The starting design was a 69-residue, three-helix minibinder, set with its first two helices against a STAS/SEC14 domain-containing protein from Cytophagales.

Target: MAGSYQVNHIENQKGNYIKVEMKGFLVLEKYQPCWLEVLDLIEKNQTNKLLVDMSQSKVIAEENRDWLKEVYFPKAYQVSNAKFFKVARIVAEDIYNQMSLKQLDTMRNEGDYSEESKNFKTEDEALNWLLA

Starting binder: SEERRRKFRRGFQETTLFVRSFKPDADPEEVRQESEDFVLVLARRFPREDFRRLVALLRRLLAVRAASQ

The two are predicted to dock like this:
């Protein structure tokens, strides 16, 4: 299936999280609905832990990253009571090695945005950290 | 301009990576559909001349990939 996503709210004994799965190349028109579903789940459930599986997705277009910065992040903080997010990203192994070399380039936000994030090679490692 | 040249170089790199990121056994229809979506991104991002050059690159890389099947 060309460029696709799946968003689920997951509840379990260790905690709740939103699982975002992306596969292939997602143009902005497919990318926006994905993150709008995430916003809806944040608002409804006040879940602030995200598992983002990008292991089968391609590089995100610049316009998608711009939309996240200009629209998604401000709205996520607007609807969240916690004003803080913990994000585990699952990336392909070759991308993981490149990102590990850049882990000191932690995203810093001004204003009300605050996030703790880390990249992982596997879902099990990501969940262990996310739900610890 | 210098900004236009930097943007074009990034577009060139992104197009190359886009094609190389397909798995060898990727479904040909998925390759076609994702490539059409990628062309839309190029069309929105680049002026006509740069867009044409990047589409030509994309088509050449896809042809090389298909020939290696």
């Amino acid at each position: 299936m060309a460029g696709s996503y799946q968003v689920n709210h997951i509840e379990n004994q260790k905690g709740n999280y939103i699982k975002v799965e992306m596969k292939g190349f997602l143009v902005l028109e497919k990318y926006q609905p994905c993150w709008l579903e995430v916003l809806d789940l944040i608002e409804k459930n006040q879940t602030n832990k995200l598992l983002v599986d990008m292991s089968q997705s391609k590089v995100i277009a610049e316009e998608n990253r711009d939309w996240l910065k200009e629209v998604y992040f401000p709205k996520a903080y607007q609807v969240s009571n916690a004003k803080f997010f913990k994000v585990a990203r699952i990336v392909a192994e070759d991308i993981y090695n490149q990102m590990s070399l850049k882990q000191l380039d932690t995203m810093r936000n001004e204003g009300d945005y605050s996030e703790e994030s880390k990249n992982f090679k596997t879902e099990d490692e990501a969940l262990n950290w996310l739900l610890a | 301009s210098e900004e236009r040249r930097r943007k074009f170089r990034r577009g060139f790199q992104e197009t190359t990576l886009f094609v190389r990121s397909f798995k060898p056994d990727a479904d040909p229809e998925e390759v076609r559909q994702e490539s059409e979506d990628f062309v839309l991104v190029l069309a929105r991002r680049f002026p006509r001349e740069d867009f044409r050059r990047l589409v030509a690159l994309l088509r050449r890389l896809l042809a090389v990939r298909a020939a290696s099947q």

The binder's Phe18, Phe38 and Val41 gathered around target Phe25, its Glu34 paired with target Lys58, and its Arg44 and Arg45 faced a group of target glutamates. Every structure and verdict here came from computation, and no affinity was measured.

The first variant was E34Y/R45I, both on helix 2. Besides pairing with Lys58, Glu34 hydrogen-bonded to the backbone of target Phe25, while Arg45 formed a salt bridge with target Glu62. Set against the start, this was predicted to be a far weaker binder. It had no reliable placement on the target, plausibly because two charge pairs went at once.

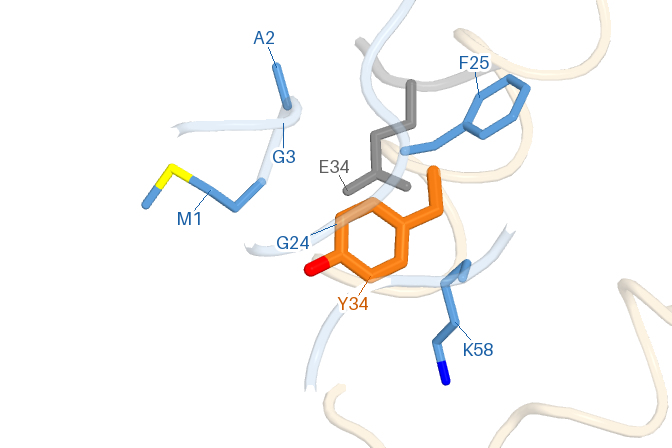
E34Y beside target Gly24, Phe25 and Lys58, with the old side chain gray, the new one orange and target residues blue. In every panel, a dashed line is a polar contact in that particular model; the description keeps to bonds found in a majority of the models.

E34K/F38W changed the same glutamate along with Phe38, which rested against target Phe25. If I had to sum up the prediction, it'd be much worse. No convincing complex emerged. Lysine might have repelled target Lys58, or tryptophan might have crowded Phe25.

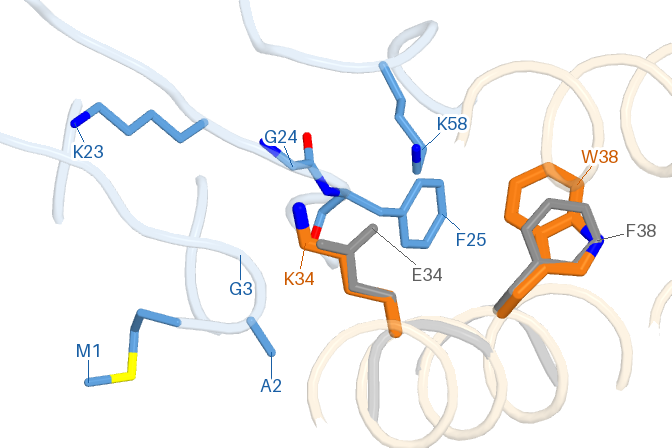
E34K/F38W overlaid on the earlier pose, near target Phe25 and Lys58.

A43R/V64A altered positions on helices 2 and 3 that had no consistent contact with the target. Modelled binding showed a gain over the start. Neither new residue made a steady contact either, so the interface didn't explain it. This became the working design.

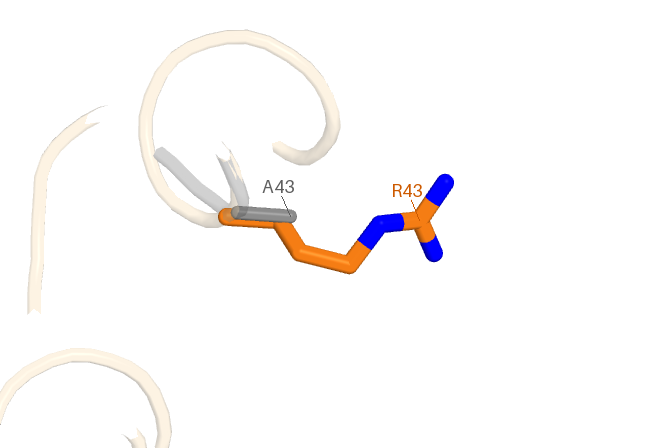
A43R, with no target residue close enough to draw.

Q33W replaced a helix 2 glutamine that leaned on target Ala2. With this mutation, the binder was expected to bind far less strongly than the working design. Its position became uncertain, and my guess is that the indole was too bulky beside the target's N-terminus.

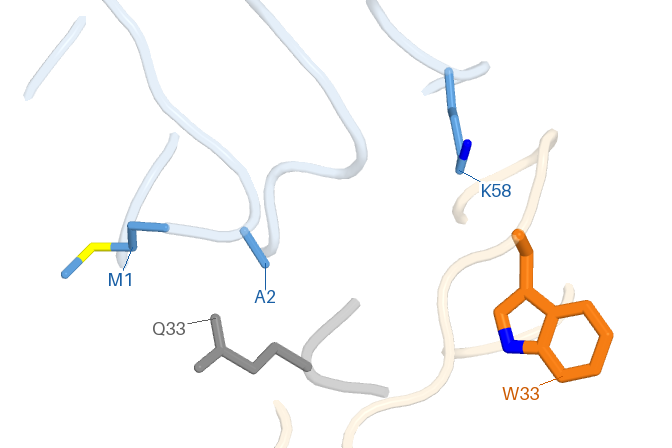
Q33W overlaid on the earlier pose, near target Met1, Ala2 and Lys58.

D37F/V41L changed the middle of helix 2. Asp37 touched target Phe25 and Val27 and paired with Lys30, while Val41 touched target Phe25 and Ala61. The predicted effect was much weaker binding, with no dependable pose. Both replacements were larger, so they may have overfilled the space around Phe25.

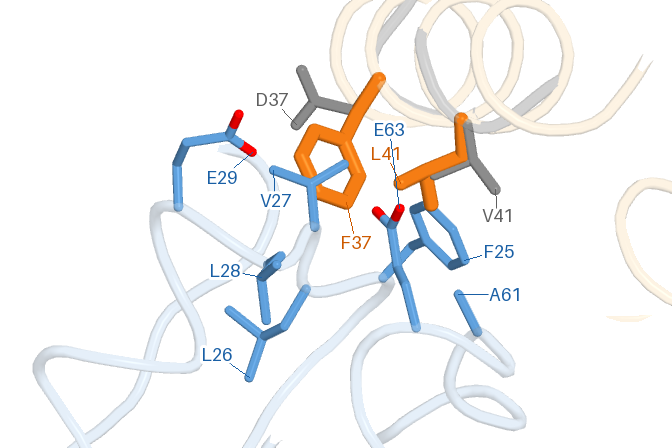
D37F/V41L overlaid on the earlier pose, near target Phe25, Val27 and Ala61.

R44W swapped out the helix 2 arginine that bridged target Glu29 and Glu63. Against the working design, it was computed to be a far weaker binder. It found no clear seat on the target, probably because a neutral ring could not stand in for a positive charge between two carboxylates.

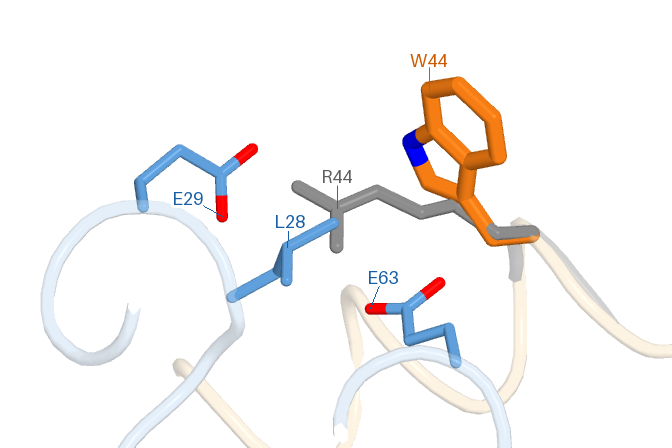
R44W overlaid on the earlier pose, near target Glu29 and Glu63.

F22M/E34D changed two neighbours of target Lys58: loop residue Phe22, which lay against it, and its salt-bridge partner Glu34. In a word, the prediction was worse. Met22 still touched Lys58 and Asp34 kept the salt bridge, but its backbone hydrogen bond went to target Gly3 instead of Phe25. Binder Ser21 also lost a hydrogen bond to Lys58, while Phe18 picked up target Val59. The shorter acid may have shifted the fit, though the methionine could have contributed.

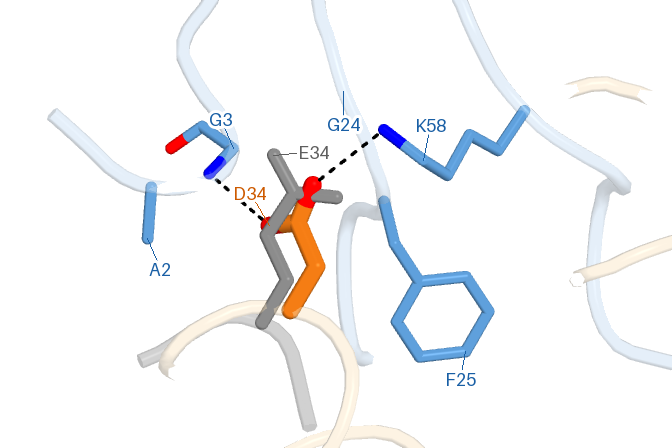
E34D with target Gly3, Phe25 and Lys58.

D37W changed only the aspartate beside target Phe25, Val27 and Lys30. The computed result was a large loss of binding relative to the working design. There was no trustworthy pose to inspect, but it suggested that this position needed a small side chain, an acidic one, or both.

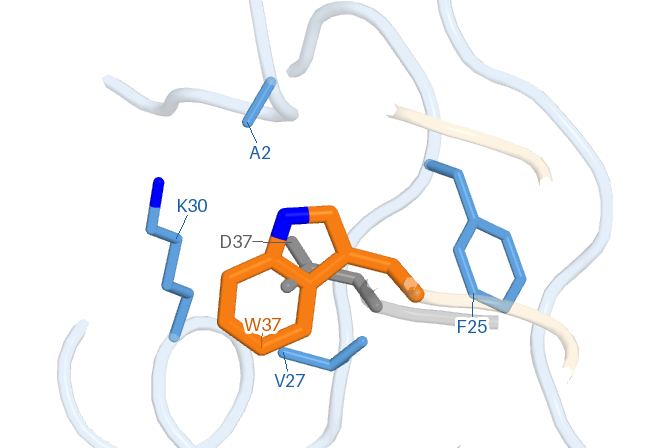
D37W with target Phe25, Val27 and Lys30.

E34D/D37F combined two earlier substitutions, at the acids that paired with target Lys58 and Lys30. So edited, the binder was predicted to hold the target far less strongly, and it could not be placed reliably. Asp34 had allowed a defined complex before, so I suspect the ring at 37 more.

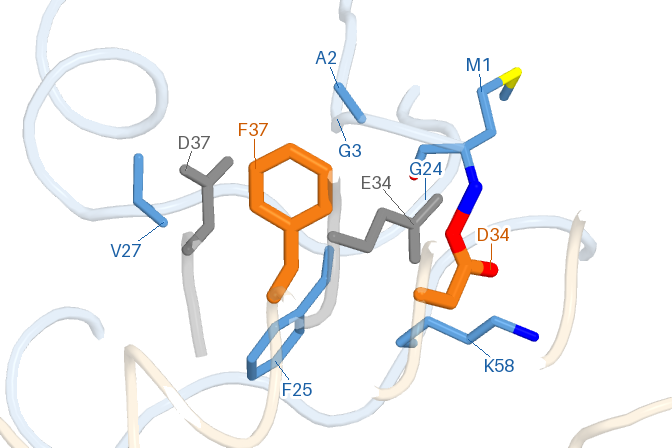
E34D/D37F with target Phe25, Val27 and Lys58.

F18Y/S21V moved to helix 1, where Phe18 touched target Phe25 and Lys58, and Ser21 hydrogen-bonded to that lysine. The expected effect was that binding got much weaker. No clear binding mode remained. Valine could not supply the serine's hydrogen bond, and tyrosine may have pushed a hydroxyl into a tight contact, but the two weren't tested apart.

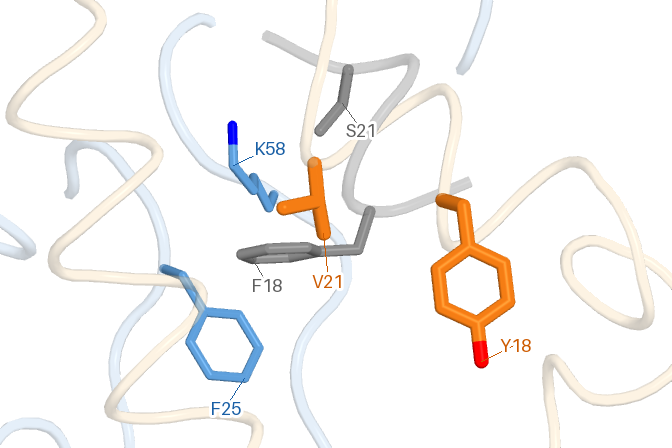
F18Y/S21V overlaid on the earlier pose, near target Phe25 and Lys58.

R45N replaced a helix 2 arginine that, in the working design, only grazed target Glu62. This variant was predicted to be the stronger binder of the two. Asn45 settled against target Glu63 and hydrogen-bonded to it. On helix 1, Lys7 gained a salt bridge to Glu62, although Glu14 also came near that like charge. The Ser21 hydrogen bond, the Glu34 bond to the Phe25 backbone and the Asp37 bridge to target Lys30 all dropped out. The shorter polar residue seemingly let the binder seat differently, and it was carried forward.

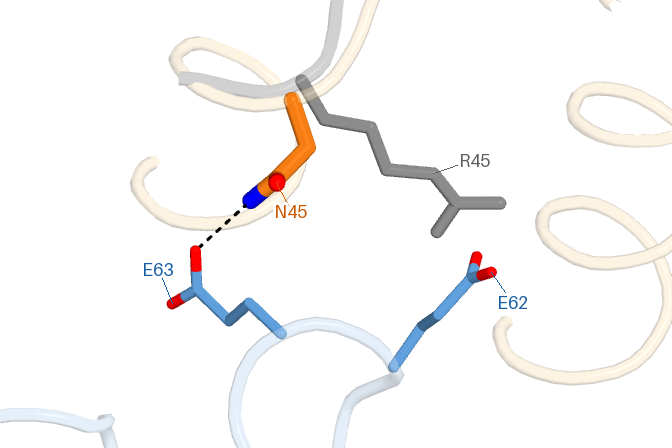
R45N with target Glu62 and Glu63.

R10E reversed the charge of a helix 1 arginine paired with target Glu62. My one-word summary of the prediction would be worse. Glu10 had no lasting contact, binder Glu14 moved away from Glu62, and Asn45 sat less snugly on Glu63. Binder Ser21, Gln33 and Glu34 gained hydrogen bonds, but these apparently did not make up for the lost salt bridge.

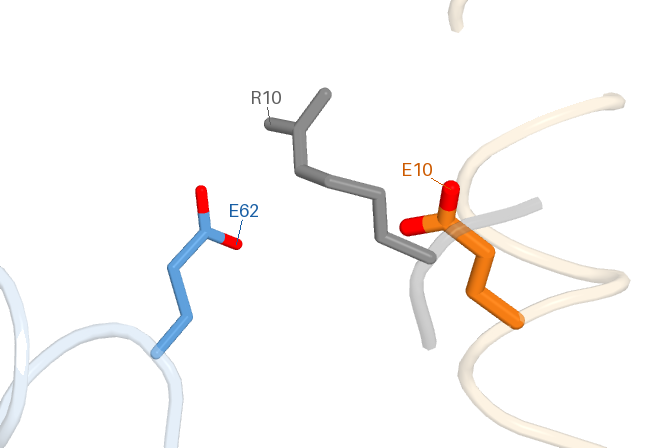
R10E with target Glu62.

L40F/R52A changed residues on helices 2 and 3, neither in regular contact with the target. For predicted binding, the result was a gain over the working design. Phe40 just brushed target Glu29, and Ala52 made no steady contact. Elsewhere, Glu34 regained its bond to the Phe25 backbone and Val41 reached target Val27, while Asn45 lost some packing against Glu63. A small adjustment of helix 2 may have been responsible, though I can't credit either mutation alone. Both were kept.

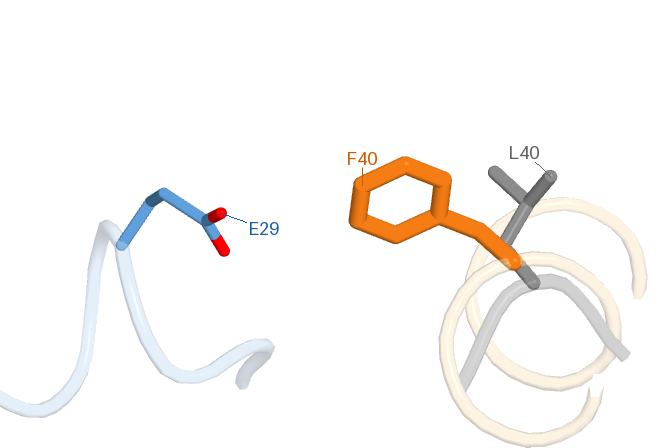
L40F with target Glu29.

E34N/S68A paired a change at noncontacting Ser68, on helix 3, with one at Glu34, which touched target Ala2 and Gly24 and held both Lys58 and the Phe25 backbone. With these mutations, the binder was expected to bind far less strongly. It had no well-defined pose, plausibly because asparagine lacked both the charge and the reach of glutamate.

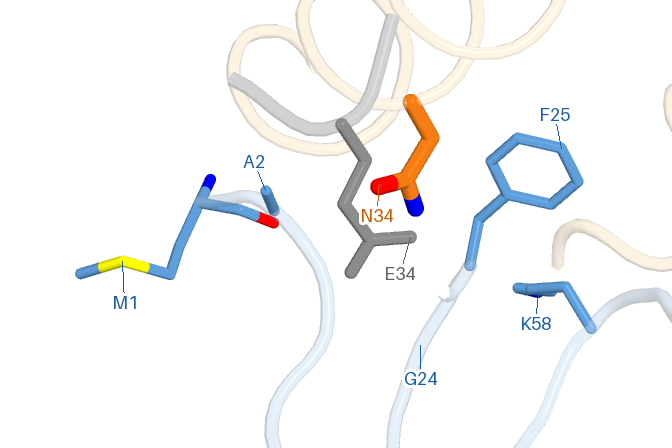
E34N with target Met1, Ala2, Gly24, Phe25 and Lys58.

E34N/R59E made the same swap beside target Lys58, this time with a charge reversal at Arg59, another helix 3 residue off the interface. The predicted effect was again much weaker binding, without a credible pose. Two such results with different partners pointed toward E34N, although it was never tested alone.

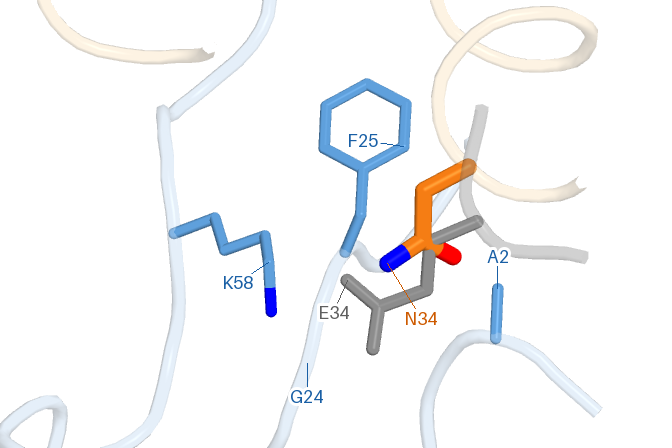
E34N with target Ala2, Gly24, Phe25 and Lys58.

K7R/E14I altered helix 1. Lys7 paired with target Glu62, while Glu14 sat near that acid, touched target Val59 and formed a salt bridge with target Arg65. Set against the working design, this was modelled as a far weaker binder. Its placement was unresolved. Losing the Arg65 pairing may have outweighed any relief from repulsion, though Arg7 could also have fitted poorly.

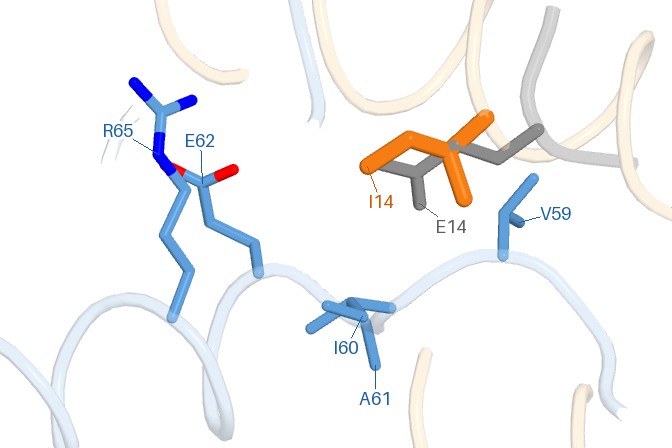
E14I with target Val59, Glu62 and Arg65.

The best design overall was L40F/A43R/R45N/R52A/V64A, which had a confidently modelled interface and was predicted to bind far better than the start.

Final binder: SEERRRKFRRGFQETTLFVRSFKPDADPEEVRQESEDFVFVLRRNFPREDFARLVALLRRLLAARAASQ

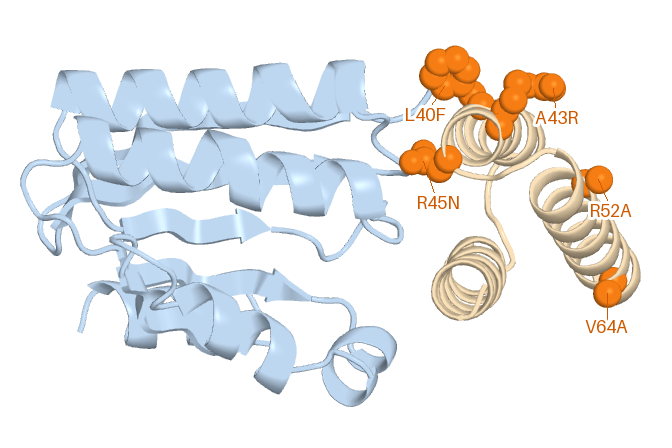
The whole final complex, with the target pale blue, the binder pale orange and the side chains that differ from the start as orange spheres.

For this target, the predictions favored a close hydrophobic fit around its Phe25, supplied by binder Phe18, Phe38 and Val41, with Ser21 and Phe22 against its Lys58. They favored glutamate at binder position 34, long enough to reach both that lysine and the Phe25 backbone, and a small aspartate at 37. The target's acidic patch was best met by Arg44 between Glu29 and Glu63, a short polar Asn45 at Glu63, and positive Lys7 and Arg10 at Glu62, with binder Glu14 answering target Arg65.

They argued against tryptophan at binder positions 33 or 44, aromatics at 37 and an acid at 10. Every variant that replaced Glu34 or enlarged the hydrophobic residues around target Phe25 also fared worse, though each carried two mutations. The predicted gains came from leaving that centre intact and changing residues at the edge of the interface or outside it.